Student: The target is a bacterial 3-oxoacyl-[acyl-carrier-protein] reductase, with this sequence: MIDAGFGRFINIGTNLFQNPVVPYHDYNTSKAALLSFTRNVAKELGPHGITVNMASGGLLDKTNASAATPDVVFDLIREQTPLQKVTSPEEVADAILFFASPWSRGVTGQNLIVDGGLVMN

The starting minibinder is: SPTISFENVTDIVFKKLESGSWAVIVTTPDGEYAFVISEKIFAKLKKQASVPMRLTLHIFKNEDGKTEVEIEVEPL

Here is the predicted structure of the unmutated complex.
């Protein structure tokens, strides 16, 4: 990694920074496309010592734009989620930091779902 | 040599990591992406970055077999 200047690639399957940009696509279809892209790029970049992973959550992120989501939807997600909360953007950012760290050096081509356990693979 | 292109970057955020490397988070209509770059590449990208933009990363092996990255920014 030292001479490459580039060592990690992380696809974000949440709208962590897209809230100011109105979604233009089917989120579920886009997530499946991101996973396929993640796997293919992981194979291509692996020989360069670069890991490629995906941190995904739903439209469950609490953001400025989420003010349009009815309170009842937040309550339902909270009740159905093992961690009993709606996942924050900071919690998704923590997963991104894990993939950026040396602690994930053996992990590539994977999708980590950060949603408090709402969806389990 | 792998090439990664972000055709329409609408926002970009930089975060310095404790390692001295930089995390870069780009926002596009198709998704959000993060990647880790060296201080040297950060300095080049920070100077050139201007949203909205096309951002291209060219990843290749030089004559010594070492992996290098070259960035290309095209303002939109």
């Amino acid at each position: 990694m030292i001479d490459a200047g580039f060592g990690r690639f992380i696809n974000i399957g949440t709208n962590l920074f897209q809230n100011p940009v109105v979604p233009y696509h089917d989120y579920n279809t886009s997530k499946a496309a991101l996973l396929s892209f993640t796997r293919n790029v992981a194979k291509e970049l692996g020989p360069h010592g670069i890991t490629v992973n995906m941190a995904s959550g739903g439209l469950l992120d609490k953001t400025n734009a989420s003010a349009a989501t009815p309170d009842v939807v937040f309550d339902l997600i909270r009740e159905q989620t093992p961690l009993q909360k709606v996942t924050s953007p900071e919690e998704v950012a923590d997963a991104i930091l894990f993939f950026a760290s040396p602690w994930s050096r053996g992990v590539t081509g994977q999708n980590l779902i950060v949603d408090g356990g709402l969806v389990m693979n | 040599s792998p090439t990664i292109s972000f055709e329409n970057v609408t926002d970009i955020v930089f975060k310095k990591l404790e390692s001295g490397s930089w995390a870069v988070i780009v926002t596009t209509p198709d998704g959000e992406y993060a990647f880790v770059i060296s201080e040297k590449i950060f300095a080049k990208l920070k100077k050139q970055a201007s949203v909205p933009m096309r951002l291209t990363l060219h990843i290749f092996k030089n004559e010594d077999g070492k992996t290098e990255v070259e960035i290309e920014v095209e303002p939109l």

Tutor: All structures and binding outcomes here come from computation rather than measurement.

Student: What does E32D/F60W do?

Tutor: Predicted binding is about the same, so the start remains the running best. Binder Asp32 keeps Glu32's backbone pairing with target Ile12 and its hydrogen bond to Leu16, but the shorter side chain no longer reaches target Phe17. Binder position 60 only grazes target His48 with either ring.

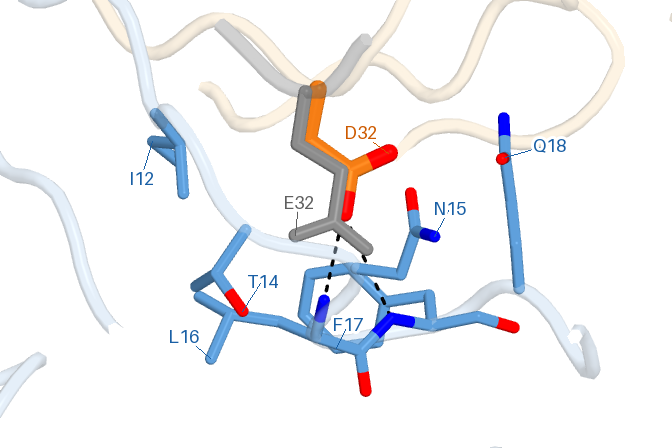
E32D beside target Ile12, Leu16 and Phe17, with the old side chain gray, the new one orange and target residues blue. Throughout, dashed lines are the polar contacts of just the one model drawn; the text follows the consensus of the predictions, so the two can differ.

Student: And F6V/K66V?

Tutor: There is no real predicted change, and neither is kept. Shrinking the binder's Phe6 removes its contact with target Phe9, while binder Val66 just brushes target Met1 and Ile2. The lost contact seems dispensable here.

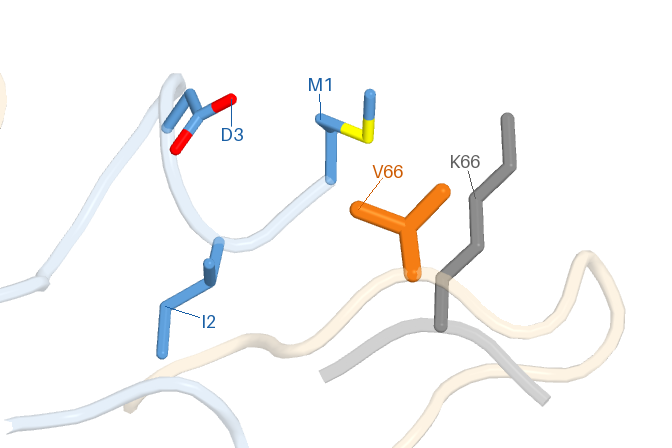
K66V near target Met1, Ile2 and Asp3.

Student: How does P29I/K61R compare?

Tutor: It comes out level in predicted binding, so the start stays. Binder Arg61 lies against target His48 as lysine does and adds a hydrogen bond to the Pro47 backbone. Binder position 29 loses a faint touch on target Gln18.

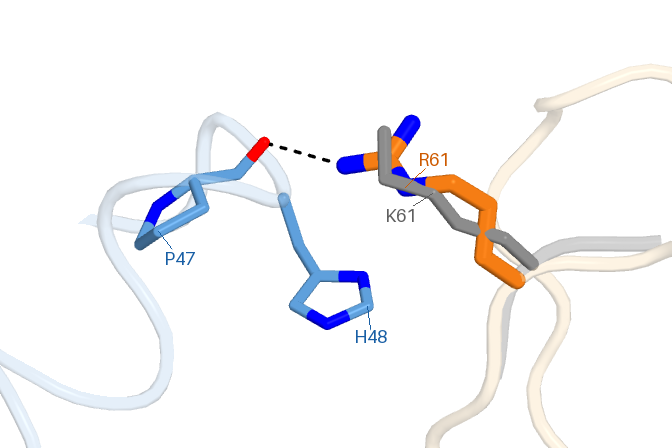
K61R with target Pro47 and His48.

Student: What about F35Q/F60N?

Tutor: Predicted binding is weaker. Binder Phe35, on the strand that pairs with the target, rests against target Phe6 and Phe9. The mutant cannot be placed reliably, so its contacts are unknown. Polar glutamine plausibly suits that aromatic patch poorly, though F60N may contribute.

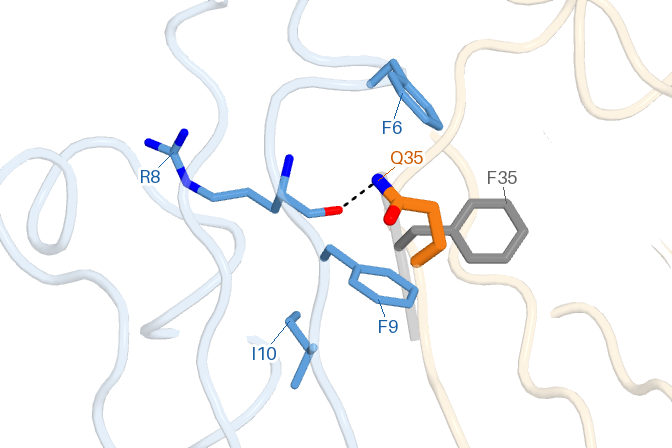
F35Q near target Phe6, Arg8, Phe9 and Ile10.

Student: What happens with L17K/F35W?

Tutor: That is a predicted loss, again without a trustworthy bound model. Tryptophan may be too bulky beside target Phe6 and Phe9. However, the binder also trades Leu17, which skims target Leu97 and Ala100, for a charged residue, so the cause is unresolved.

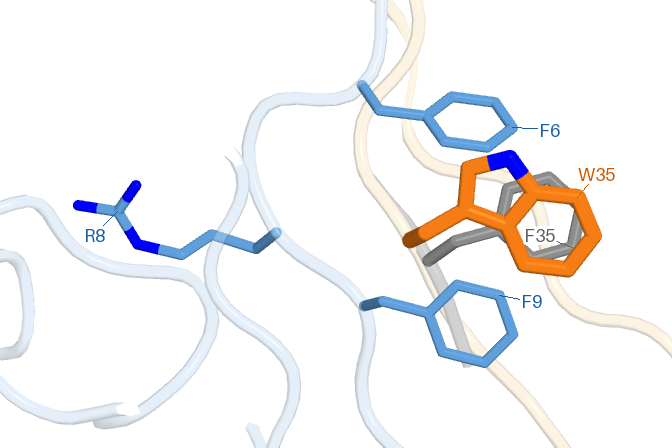
F35W near target Phe6, Arg8 and Phe9.

Student: And I37V/L57R?

Tutor: It weakens predicted binding, and the mutant's placement is uncertain. Binder Ile37 and Leu57 both contact target Phe6, from separate strands. Trimming one and charging the other probably spoils the nonpolar surroundings of that ring.

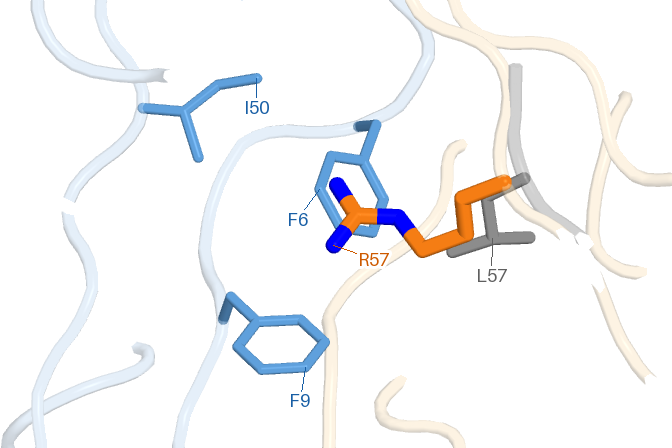
L57R laid onto the earlier design's pose, near target Phe6, Phe9 and Ile50.

Student: What does V36N do alone?

Tutor: Predicted binding holds steady, and the start is still the running best. Binder Val36 pairs with the backbone of target Gly7 and Arg8 and nestles against Arg8 and Ala100. Asparagine gives up that packing but hydrogen-bonds to the target backbone at Gly5, Gly7 and Arg8, which may compensate.

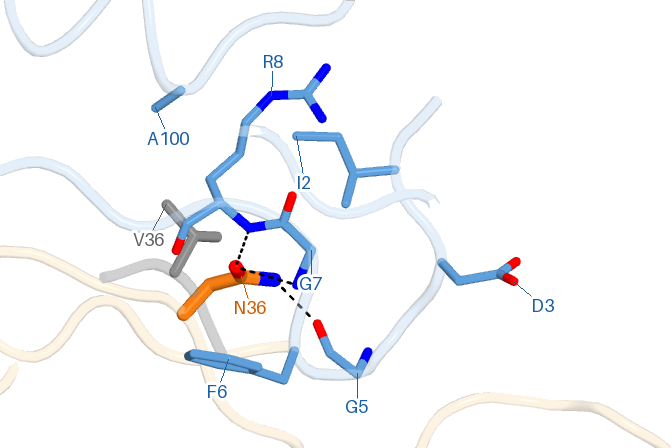
V36N among target Gly5, Gly7, Arg8 and Ala100.

Student: How about S21D?

Tutor: Predicted binding is stronger, making this the running best. Ser21, on the binder's third strand, has no stable target contact. Aspartate meets target Met1 and hydrogen-bonds to the Ile2 backbone. A carboxylate is a good acceptor for backbone NH groups, so it may anchor the beginning of the target chain.

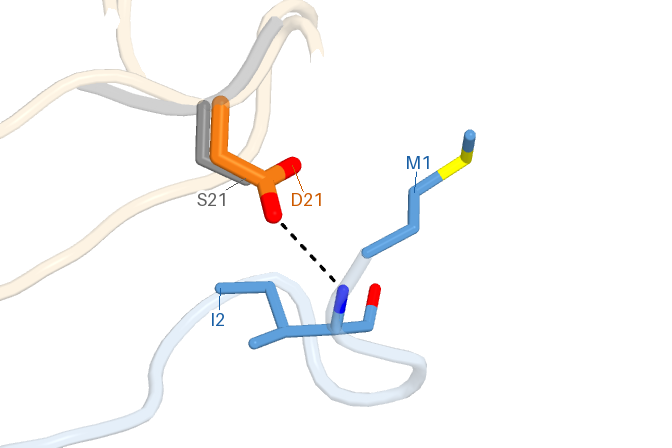
S21D beside target Met1 and Ile2.

Student: With Asp21 in place, what does P2W/F35V give?

Tutor: A predicted loss. In a binder loop, Trp2 keeps proline's contacts with target Glu44 and Leu45 but exchanges His48 for Val41. Binder Val35 still touches target Phe6 and Phe9, perhaps filling the space less well. Either substitution could be responsible.

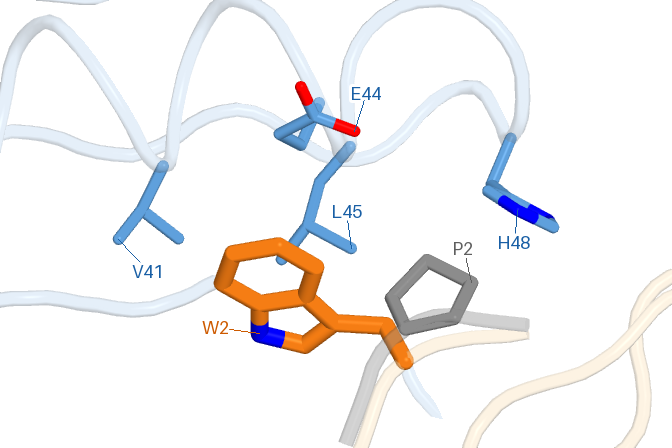
P2W with target Val41, Glu44, Leu45 and His48.

Student: And V36W?

Tutor: Predicted binding is much weaker. Binder Trp36 reaches new partners, target Ile10 and Ile96, but its backbone bond to Gly7 disappears, as does binder Ala34's packing against target Ile10. The big ring seems to disturb the strand pairing, which the added contacts cannot repay.

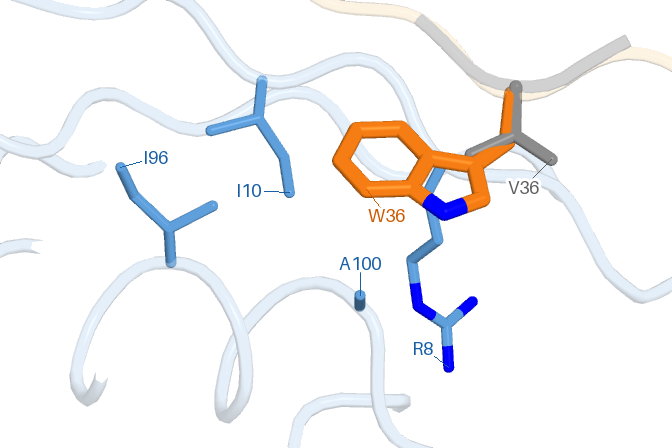
V36W near target Arg8, Ile10, Ile96 and Ala100, with the old binder laid onto the new pose.

Student: What comes of D21N?

Tutor: A large predicted loss. Binder Asn21 is nearly aspartate's shape, yet it fails to hold target Met1 and Ile2. That suggests the negative charge matters, perhaps through attraction to the amino terminus of the modelled target chain.

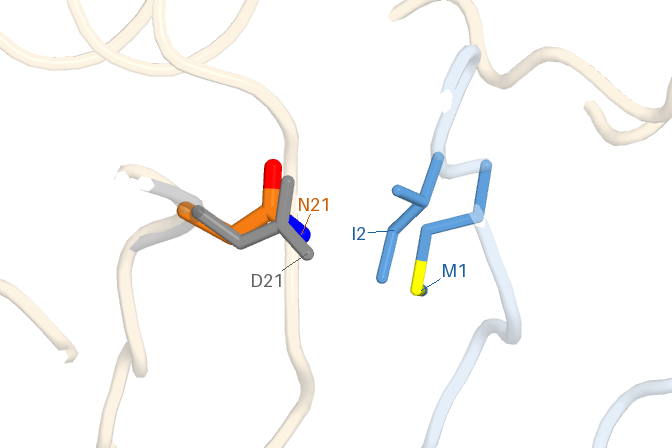
D21N near target Met1 and Ile2.

Student: How does V36K/T67F fare?

Tutor: Predicted binding falls sharply, with no dependable bound arrangement. Binder Lys36 would bring positive charge near target Arg8. Phenylalanine, meanwhile, lacks the hydroxyl of binder Thr67, which hydrogen-bonds to target His48. Both could hurt.

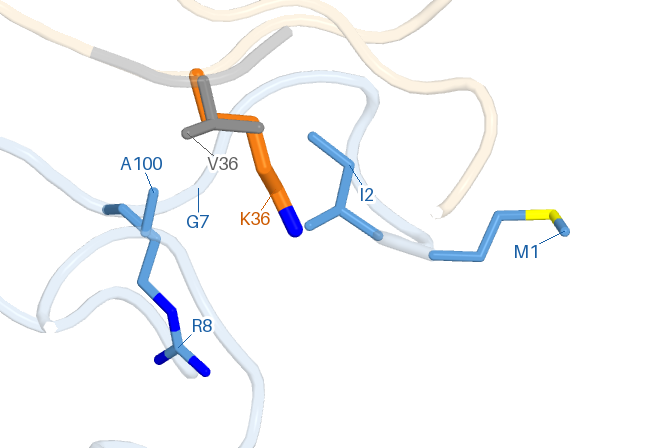
V36K laid onto the earlier design's pose, near target Ile2, Gly7, Arg8 and Ala100.

Student: What about V36Q?

Tutor: It is far weaker in predicted binding. Binder Gln36 preserves the backbone pairing and touches target Ile2 and Arg8, but leaves Ala100, while binder Ile59 loses target Ile50. Those shifts hardly explain so large a drop. Since asparagine is tolerated, albeit before Asp21 is present, length may matter more than polarity here.

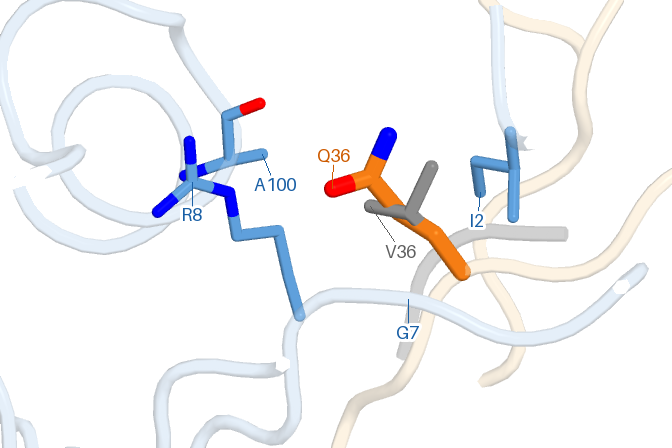
V36Q with target Ile2, Gly7, Arg8 and Ala100.

Student: And S19Y/D21M?

Tutor: The predicted loss is large, and the model finds no convincing complex. Methionine cannot reproduce binder Asp21's charged hydrogen bond to target Ile2, which fits the D21N result. Tyrosine could also crowd the spot where binder Ser19 brushes target Met1.

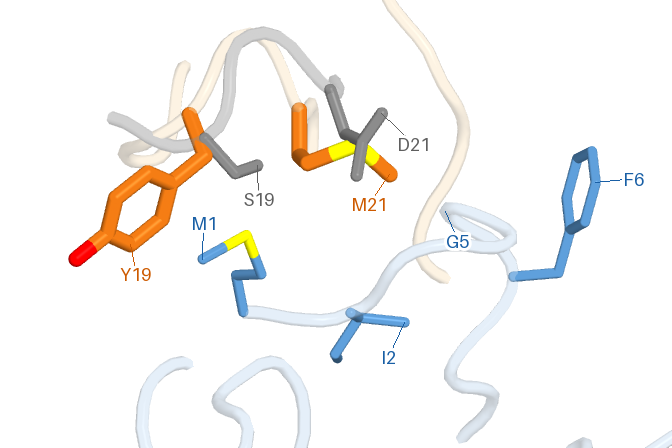
D21M and S19Y near target Met1, Ile2, Gly5 and Phe6.

Student: What does S19D/F35L do?

Tutor: It brings a predicted gain, and both substitutions join the running best. Binder Leu35 retains the contacts with target Phe6 and Phe9, while Asp19, in a loop, makes no lasting contact. Elsewhere, binder Lys61 gains a hydrogen bond to the target Pro47 backbone, and binder Ile4 leaves target Phe9. Leucine may fit the patch more comfortably, but the contacts don't settle which substitution helps.

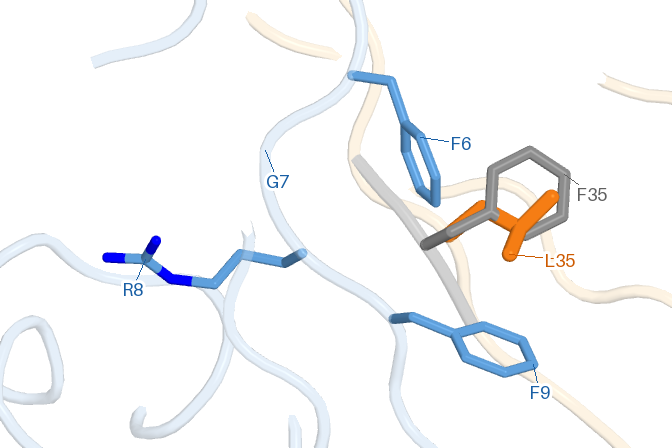
F35L beside target Phe6, Gly7, Arg8 and Phe9.

Student: How about A23L/S38N?

Tutor: Predicted binding strengthens, so this mutant becomes the running best. Binder Asn38 keeps serine's backbone pairing with target Gly5 and adds a hydrogen bond to the Ile2 backbone. Binder Leu23 lightly touches target Leu97 and Ala100, where alanine has no steady contact. Binder Ile25, Thr27 and Ile4 also pick up target Phe17, Gln18 and Phe6, respectively. Extra reach may help at either position, so neither takes sole credit.

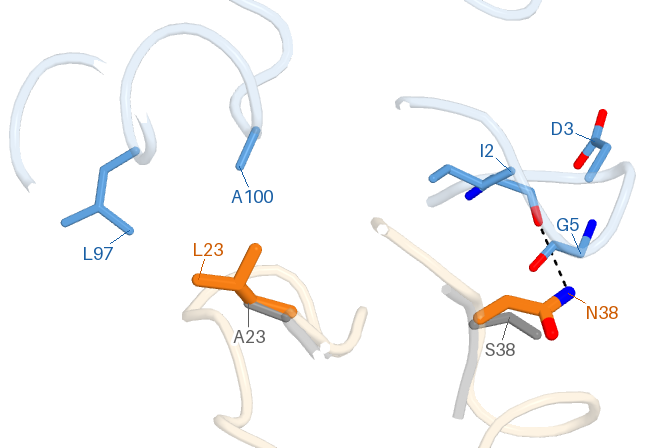
S38N and A23L with target Ile2, Gly5, Leu97 and Ala100.

Student: And I59M/T67L?

Tutor: Predicted binding is weaker, and the pair is dropped. Binder Met59 stays on target Phe6 but swaps His48 and Ile50 for Leu45. Binder Leu67 reaches target Ile50 but forfeits threonine's hydrogen bond to His48. Binder Lys61 also loses its bond to target Pro47, and binder Ile37 its contact with target Phe6. Nonpolar contact may be a poor replacement for those hydrogen bonds, though the substitutions aren't separated.

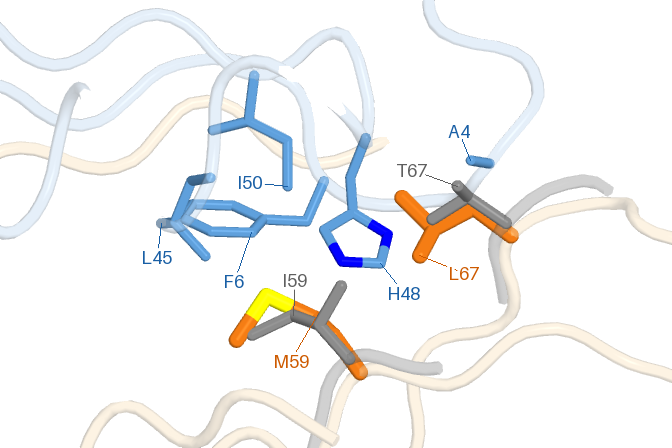
I59M and T67L among target Ala4, Phe6, Leu45, His48 and Ile50.

Student: Which design is best overall?

Tutor: The one carrying S19D/S21D/A23L/F35L/S38N. Its predicted binding is much stronger than the start's, and its interface is modelled with confidence. Its sequence is: SPTISFENVTDIVFKKLEDGDWLVIVTTPDGEYALVINEKIFAKLKKQASVPMRLTLHIFKNEDGKTEVEIEVEPL

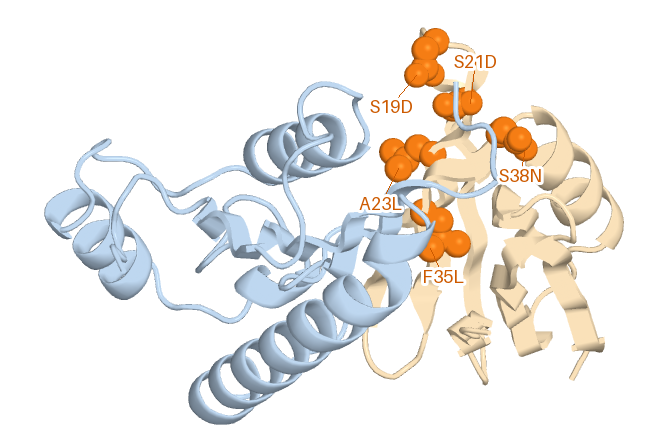
The final complex, with the target pale blue, the binder pale orange and side chains that differ from the start as orange spheres.

Student: So what does this target want from a binder?

Tutor: The predictions favor a binder strand, residues 32 to 38, that pairs with the target backbone between Gly5 and Ile12. Nonpolar side chains at binder positions 4, 35, 37, 57, 59 and 69 gather around target Phe6, while binder Tyr33 and Leu35 cover target Phe9. Leucine or phenylalanine suits binder position 35, and position 36 prefers something compact, such as valine.

Around that core, they favor specific polar contacts. The clearest case is binder Asp21, bonded to the target Ile2 backbone. Support is less direct for binder Asn38 reaching that same residue, and for binder Lys61 and Thr67 bonding to target Pro47 and His48.

They argue against long or bulky side chains at binder position 36 and against removing the charge at 21. More tentatively, because the evidence comes from paired substitutions, they disfavor glutamine, valine or tryptophan at 35, a charge at 57 beside target Phe6, and nonpolar replacements for binder Thr67.